Designing a minibinder for a single-stranded DNA-binding protein

An arginine projects from a strand of the target, a single-stranded DNA-binding protein from Lactobacillaceae, and shares the binding site with aromatic rings and other charged side chains. The binder is a helical miniprotein of 68 residues. All structures and binding effects here are computed from models, not measured.

Target sequence: MEDINSVQLSGTVITDVKHRQNQDFLTASAYLECIRDHQDRTKKVNVPFKLYNETAADFVKNVKLGDRVLITGRFDASVFSEAPGQSTTRYFIMATSFVKIVKEAAPVVDDQLTNPPKAANDTPIDSSNYSNVLPGGFN

Starting binder: MTEEEYFNRLLNIMLDLARQGYSDDEIRARARERATAAGLVRVEGKPPAELMEEAMQSVQYYAEKRAQ

Folding the sequences together gives this model.
């Protein structure tokens, strides 16, 4: 019997998609910038995610820096220790599927905003490309 | 060496140990010893312990494929 763990996130891919291959095992990783508006503030969260094998291959082939995607998967973690009594946990989304989001299907009722929907007052989360920010498996 | 070179060298050691039937913990311990003896050093920006856990994902994948 396994527990429930299901995550769906949409956002913008804000790092190059890194990948590694050993024989027929392929991994891919990147960061997803997820935006949340709350109480007159826009907050950005940089979420690391990974994909394996066929899903990773499709991602690497079809998704580039700056593209928007919806990923579906699970919340996961890698735990490691460099010294006794020290433990580091890296959290990430293990994506099992994705959909690339394209704008051409946008409904005509869309109000084409003249100002960007980015955070005006929010301090950006500057976590892109930090190795300590990438939970187990990137790079 | 590059992080990619270090990772690939480490993974190959760990796959060899897995083929010999060692458990995941034994693979970790023995791979550390082999990497040190082989002079695998310094991975820029990412701890070797973290790279080992990344490589373990691949080891576990291949072990499960063989069991099927």
């Amino acid at each position: 019997m396994e527990d429930i763990n299901s995550v769906q996130l949409s956002g913008t891919v804000i790092t190059d998609v890194k990948h590694r291959q050993n024989q027929d095992f392929l991994t891919a990783s990147a960061y997803l910038e997820c935006i949340r508006d709350h109480q007159d503030r826009t907050k950005k969260v940089n979420v690391p995610f990974k994909l394996y094998n066929e899903t990773a291959a499709d991602f690497v082939k079809n998704v580039k820096l700056g593209d928007r995607v919806l990923i579906t998967g699970r919340f996961d973690a890698s735990v490691f220790s460099e010294a006794p009594g020290q433990s580091t946990t890296r959290y990430f989304i293990m994506a099992t599927s994705f959909v690339k989001i394209v704008k051409e299907a946008a409904p005509v009722v869309d109000d084409q905003l003249t100002n960007p929907p980015k955070a005006a007052n929010d301090t950006p989360i500057d976590s892109s490309n930090y190795s300590n920010v990438l939970p187990g498996g990137f790079n | 060496m590059t992080e990619e070179e270090y990772f690939n060298r480490l993974l190959n050691i760990m796959l060899d140990l897995a083929r010999q039937g060692y458990s995941d913990d034994e693979i970790r311990a023995r791979a550390r010893e082999r990497a040190t003896a082989a002079g695998l050093v310094r991975v820029e920006g990412k701890p070797p312990a973290e790279l080992m856990e990344e490589a373990m994902q691949s080891v576990q994948y291949y072990a499960e494929k063989r069991a099927q």

At the start, binder Glu3, Glu4 and Glu54 form salt bridges with that arginine, target Arg20. The binder's third helix lies against target Phe80 through Ala49, Glu50 and Glu53, and against target Phe25 through Ser58, Tyr61 and Tyr62. Every substitution is in the binder, and each variant is made from and compared with the working design, the best so far.

Which way does predicted affinity move with Phe7 to Met and Glu54 to Leu?

Prediction: Downward. Phe7, in the first helix, rests against target Arg20, while Glu54 pairs with its charge and hydrogen-bonds to the backbone of target Gly137. Leucine can make neither polar interaction, a plausible cost, but the variant cannot be placed reliably on the target, so its contacts are unknown.

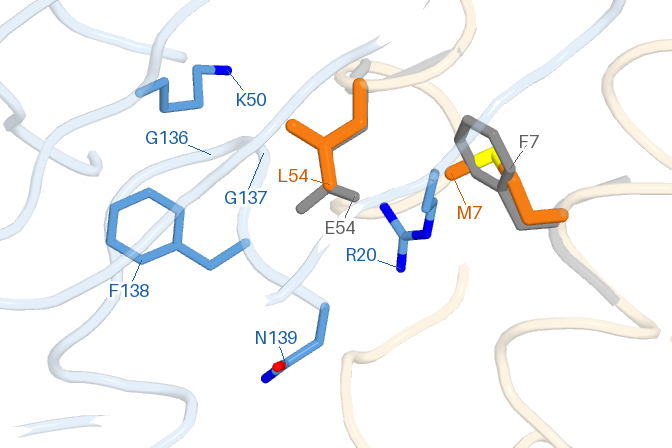
Glu54 to Leu and Phe7 to Met, overlaid on the earlier pose near target Arg20 and Gly137, with old side chains gray, new ones orange and target residues blue. The close-ups each come from a single predicted structure, whose polar contacts are dashed; some don't hold up in repeat predictions, and the text doesn't count them.

Is the variant with Glu4 to Asp and Leu51 to Ala an improvement or a regression in modelled binding?

Prediction: A regression. Glu4, in the first helix, bridges to target Arg20, which Leu51 in the third helix only grazes. Both side chains shorten, and no dependable binding arrangement emerges to show which change matters.

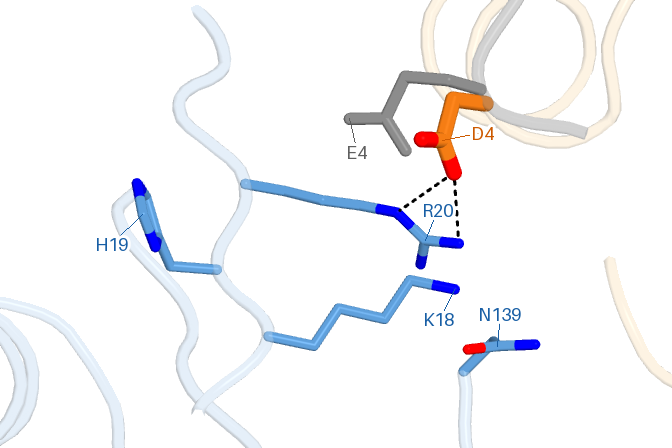
Glu4 to Asp, beside target Lys18, His19 and Arg20.

Would Pro47 to Glu with Glu54 to Leu be expected to change how the binder holds the target?

Prediction: Yes, it holds more weakly. Loop residue Pro47 lies against target Glu82, where a glutamate could be repelled, and Leu54 again removes a charge partner of target Arg20. Both reasons are inferences, since the variant's placement is uncertain.

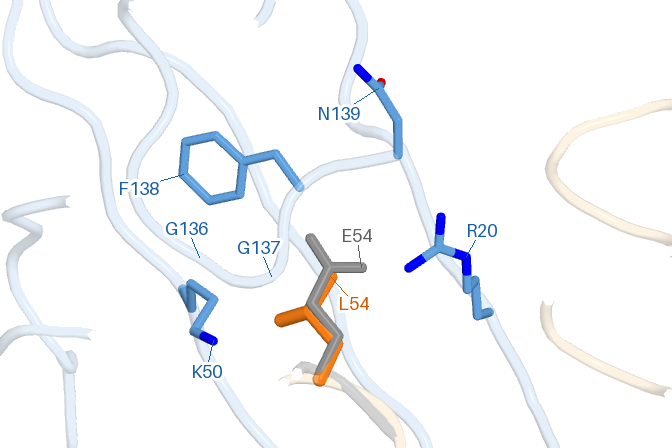
Glu54 to Leu, overlaid on the earlier pose near target Arg20, Lys50 and Gly137.

In which direction do Glu50 to Tyr and Leu51 to Tyr send the computed affinity?

Prediction: Downward. Glu50 sits against target Phe80 and forms a salt bridge with target Arg90, whereas Leu51 hardly reaches the target. The lost charge or the bulk of the new rings may be responsible, though the model settles on no clear complex.

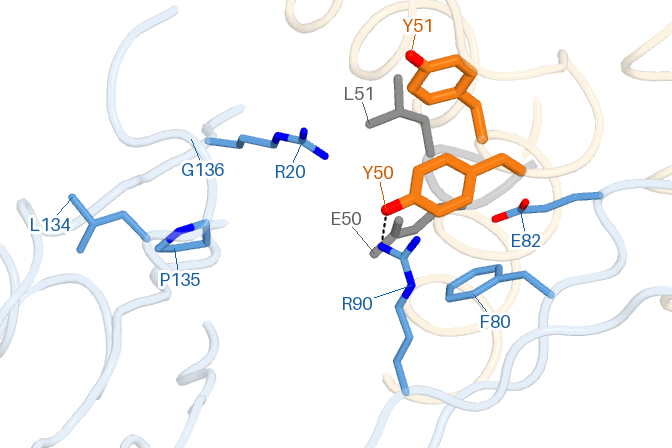
Glu50 to Tyr and Leu51 to Tyr, with target Arg20, Phe80 and Arg90.

For predicted binding, is Pro47 to Ser an improvement or a regression?

Prediction: Neither; it performs on par. Proline's packing against target Glu82 gives way to a hydrogen bond from serine to the same residue. The trade appears even, and the working design keeps Pro47.

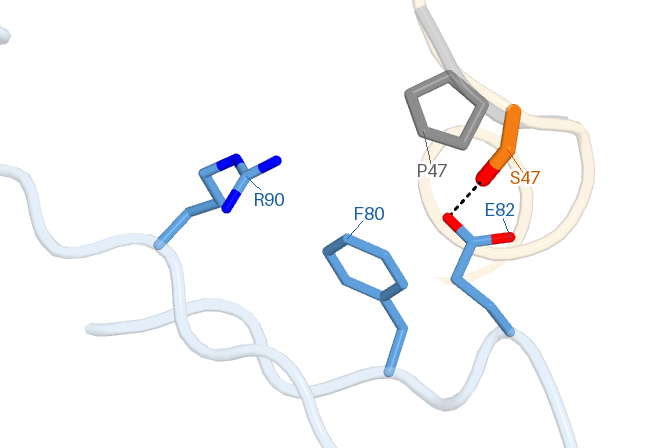
Pro47 to Ser, near target Phe80, Glu82 and Arg90.

Would a variant with Glu3 to Asn and Tyr61 to Thr bind any differently in the model?

Prediction: Yes, more weakly. Neutral asparagine cannot reproduce the salt bridge from Glu3 to target Arg20, and threonine lacks the ring that Tyr61 sets against target Phe25. Either loss could matter, and the new contacts cannot be assigned with confidence.

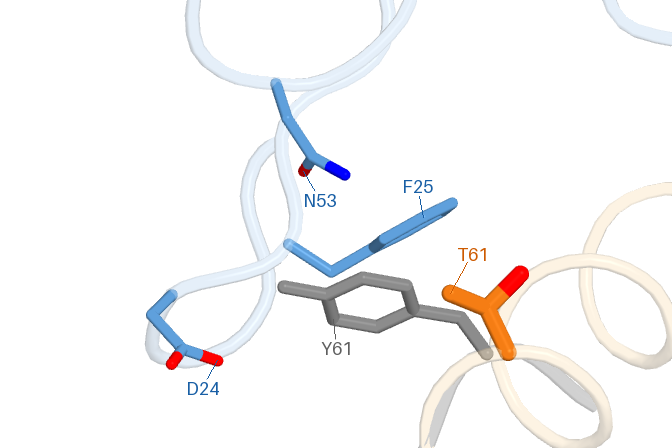
Tyr61 to Thr, overlaid on the earlier pose beside target Asp24, Phe25 and Asn53.

Where does predicted affinity go with Gly45 to Arg and Ala49 to Ile?

Prediction: Downward. Gly45 lies in a loop without a lasting target contact, and Ala49 fits against target Phe80. The loop may need glycine's flexibility, or branched isoleucine may crowd the ring, but there is no trustworthy pose to decide between these ideas. The starting binder remains the working design.

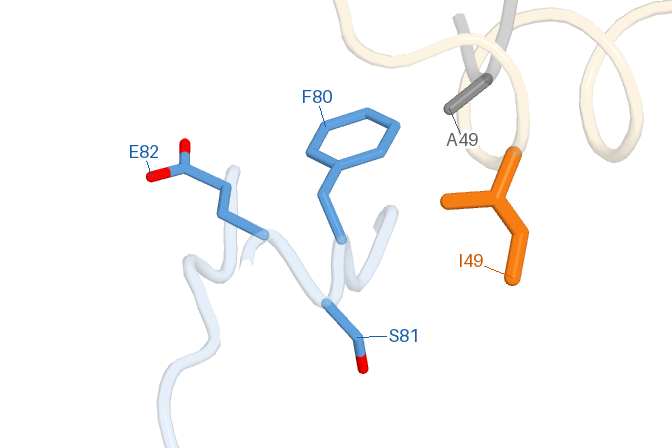
Ala49 to Ile, beside target Phe80, Ser81 and Glu82.

Do Lys46 to Met and Ser58 to Phe bring an improvement or a regression in computed binding?

Prediction: An improvement. Loop residue Lys46 holds a positive charge near target Arg20, whereas neutral Met46 merely brushes target Lys18 and Arg20. Ser58 touches target Phe25, while the larger Phe58 spreads across target Arg20, Gln21, Asn22, Phe25 and Thr27. The binder shifts, and its Tyr62 gains a hydrogen bond to target Asn22. Reduced repulsion and broader packing may both help, and both substitutions enter the working design.

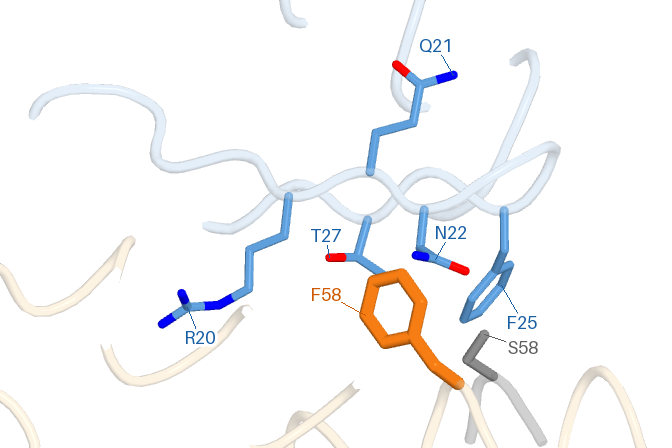
Ser58 to Phe, among target Arg20, Gln21, Asn22, Phe25 and Thr27.

Would Glu4 to Asp with Gln57 to Asn make any difference to expected binding?

Prediction: Yes, it becomes stronger. In the working design's shifted pose, Glu4 has no stable partner, and Gln57 in the third helix only skims the target. Asp4 restores a salt bridge to target Arg20, and Asn57 hydrogen-bonds to target Ser78. The binder moves again: its Phe7 gains packing with target Phe25 and Thr27, and its Asn8 with Phe25, while its Leu11, Ala49 and Phe58 leave target Asn22, Glu82 and Arg20, respectively.

The shorter polar side chains seem to suit this arrangement, and both are kept. Asp4 also appears in an earlier losing variant, so its worth may depend on the residues that accompany it.

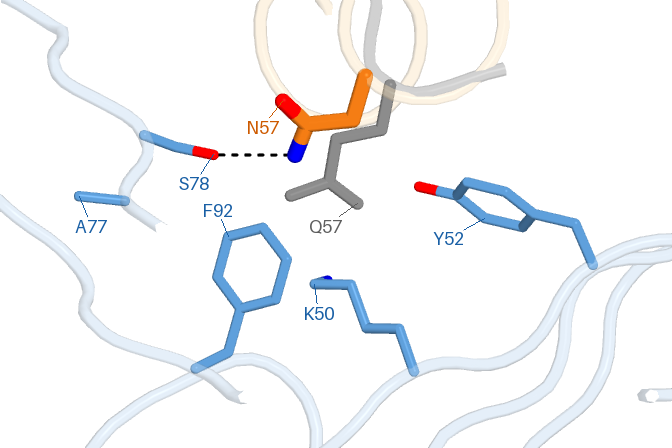
Gln57 to Asn, with the old binder overlaid on the new pose near target Tyr52, Ser78 and Phe92.

Which way does Val41 to Thr move the modelled affinity?

Prediction: Upward. Neither side chain makes a persistent target contact from this loop position, although binder Phe58 gains packing against target Thr27. Threonine is similar in shape to valine but more polar, and the contacts do not explain why it helps. Thr41 is carried forward.

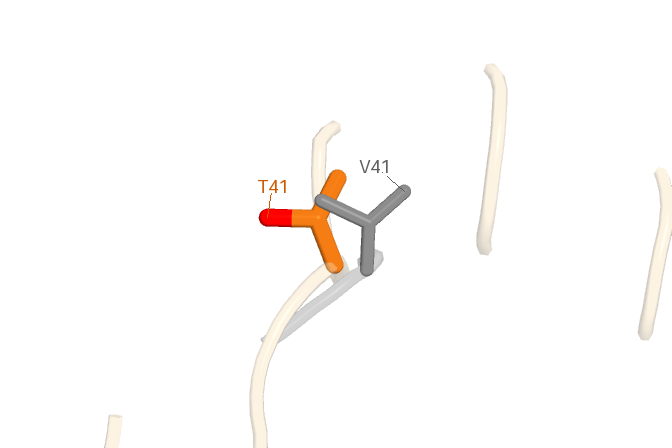
Val41 to Thr, with no target residue near enough to be drawn.

Is the variant with Leu51 to Asp and Tyr61 to Met an improvement or a regression in predicted binding?

Prediction: A large regression. Tyr61 now rests against target Tyr52 and Asn53, and Leu51 still only grazes target Arg20. The variant finds no convincing position on the target. Losing the aromatic ring may hurt, as may replacing a helix-favoring leucine with aspartate, which is charged and a poor helix former.

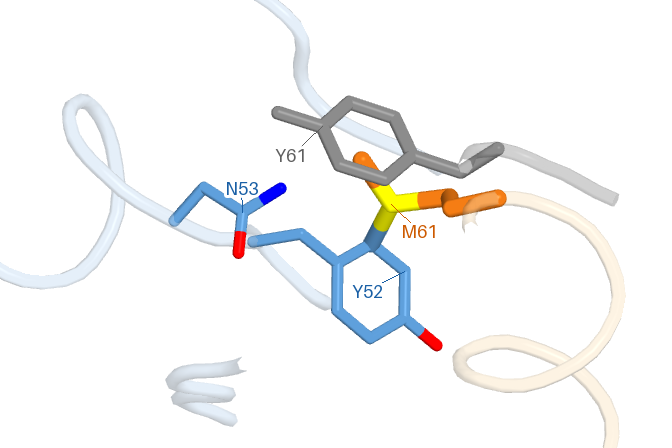
Tyr61 to Met, beside target Tyr52 and Asn53.

Would Met46 to Leu and Tyr61 to Ala alter the computed binding?

Prediction: Yes, it becomes far weaker. Leu46 loses methionine's faint contact with target Arg20. Ala61 touches target Tyr52 and Met94 and makes a backbone hydrogen bond to Tyr52, but gives up target Asn53. Elsewhere, binder Phe7 and Asn8 leave target Phe25, and binder Phe58 leaves Asn53. New contacts from binder Asn8, Leu15 and Phe58 to target Asn22, Phe25 and Lys50, respectively, apparently fail to compensate.

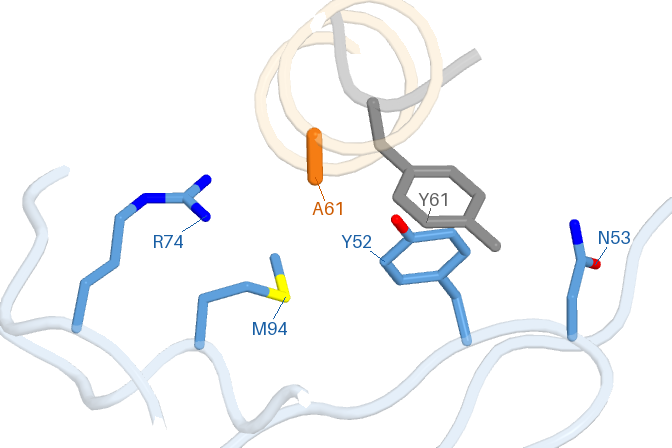
Tyr61 to Ala, with target Tyr52, Asn53, Arg74 and Met94.

In which direction does expected affinity move with Ala49 to Leu and Phe58 to Tyr?

Prediction: Sharply downward. Leu49 meets target Phe80, as alanine does. Tyr58 keeps target Phe25, Tyr52 and Asn53 and adds a hydrogen bond to Asn53, but loses target Thr27. Binder Asp4, Asn12 and Pro47 also lose their links to target Lys18, Asn22 and Glu82, respectively, while binder Glu54 gains packing with target Arg20 and binder Glu64 a salt bridge to target Arg74. Added bulk at either position may unsettle the wider interface by more than the new contacts repay.

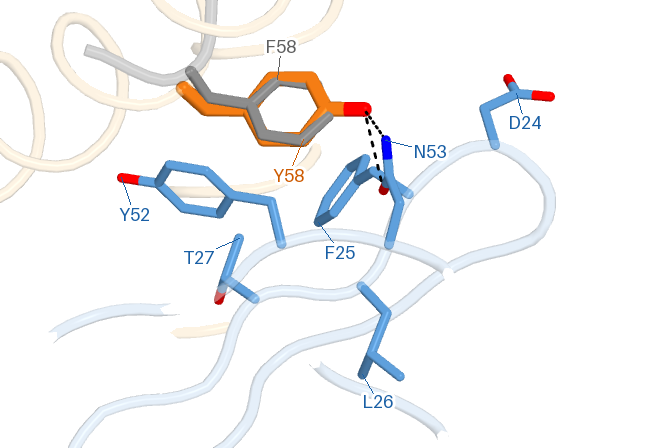
Phe58 to Tyr, among target Phe25, Thr27, Tyr52 and Asn53.

For modelled binding, are Val43 to Pro and Glu54 to Asp an improvement or a regression?

Prediction: An improvement. Loop position 43 has no regular target partner before or after, and Asp54 keeps glutamate's salt bridges to target Arg20 and Lys50. The contacts therefore leave the gain unexplained, though a stiffer loop or a shorter acid might lose less freedom on binding. Both substitutions join the working design.

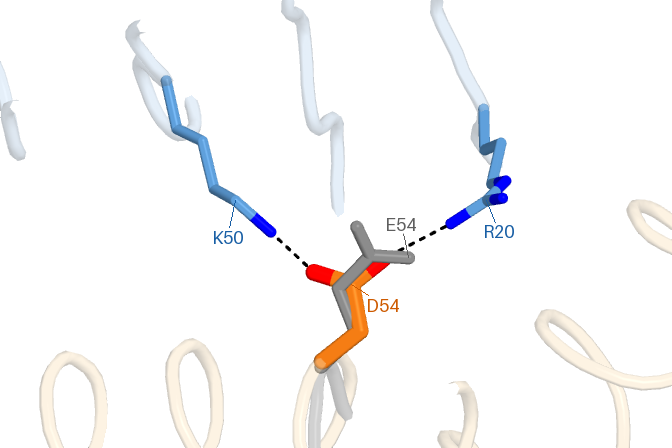
Glu54 to Asp, with target Arg20 and Lys50.

Would a variant with Leu15 to Val and Phe58 to Arg be expected to bind any differently?

Prediction: Yes, much more weakly. Phe58 lies among target Phe25, Thr27, Tyr52 and Asn53, an uncharged patch that probably accommodates arginine poorly. Leu15 only brushes target Asp24 and Phe25, but valine could destabilize the first helix. The complex is too uncertain to confirm either idea.

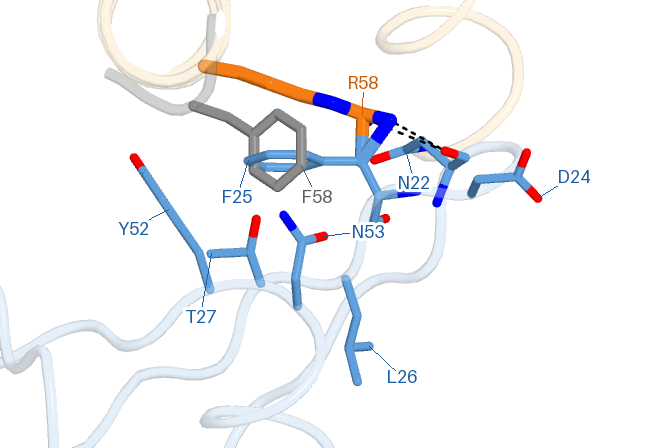
Phe58 to Arg, near target Phe25, Thr27, Tyr52 and Asn53.

Where does Leu11 to Val take the predicted affinity?

Prediction: Downward. Both side chains reach target Phe25 from the first helix, but binder Asp4 loses its salt bridge to target Lys18, and binder Phe58 loses target Thr27. The longer leucine may seat the helix in a way that supports those contacts, and it stays.

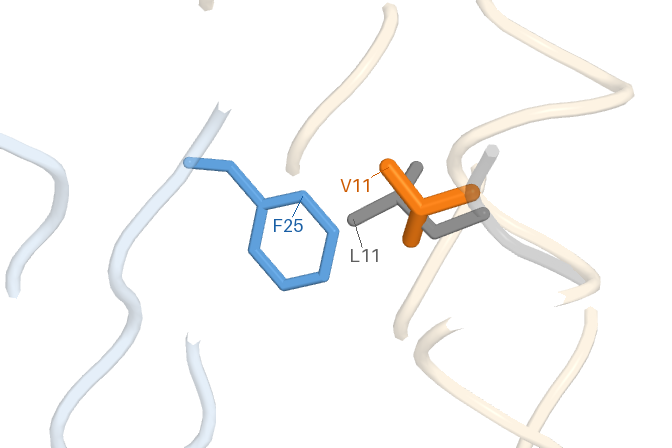
Leu11 to Val, beside target Phe25.

Is the variant with Asn57 to Trp and Tyr61 to Ile an improvement or a regression in computed binding?

Prediction: A large regression. Asn57 hydrogen-bonds to target Ser78 and lies against target Phe92, while Tyr61 covers target Tyr52 and Asn53. Tryptophan may be too large for its place, and isoleucine cannot supply a flat ring. No reliable pose is available to separate these effects.

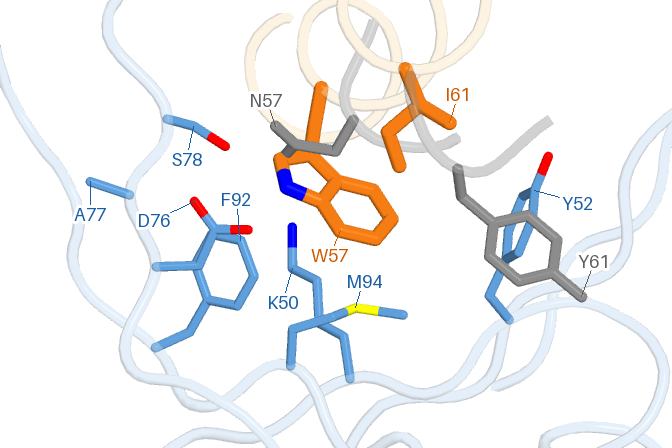
Asn57 to Trp and Tyr61 to Ile, with target Tyr52, Ser78, Phe92 and Met94.

The best design overall carries Asp4, Thr41, Pro43, Met46, Asp54, Asn57 and Phe58. It is predicted to bind far better than the starting binder, and its interface is modelled with confidence.

Final binder: MTEDEYFNRLLNIMLDLARQGYSDDEIRARARERATAAGLTRPEGMPPAELMEDAMNFVQYYAEKRAQ

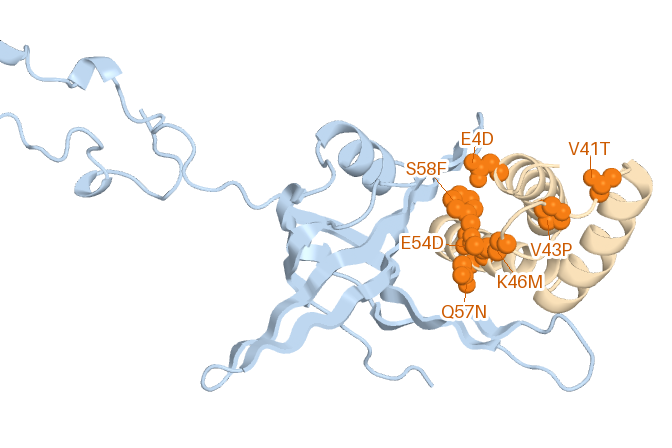
The whole final complex, with the target pale blue, the binder pale orange and the side chains that differ from the start as orange spheres.

Against this target, the predictions favor acids facing the basic residues: binder Glu3 and Asp4 at target Lys18 and Arg20, binder Asp54 at target Arg20 and Lys50, and binder Glu50 at target Arg90. They favor hydrophobic and aromatic packing from binder Phe7, Leu11, Phe58 and Tyr61 across the patch formed by target Phe25, Thr27, Tyr52 and Asn53. Compact side chains complete the modelled fit, with binder Ala49 against target Phe80 and binder Asn8, Asn12 and Asn57 supplying hydrogen bonds.

The predictions disfavor shortening binder Leu11 to valine. More tentatively, because the evidence comes from paired substitutions, they argue against removing the binder's interface acids, keeping a positive charge at position 46, adding bulk at 49 or 57, replacing Leu51, putting a more polar group in place of Phe58, or giving up the aromatic ring at 61.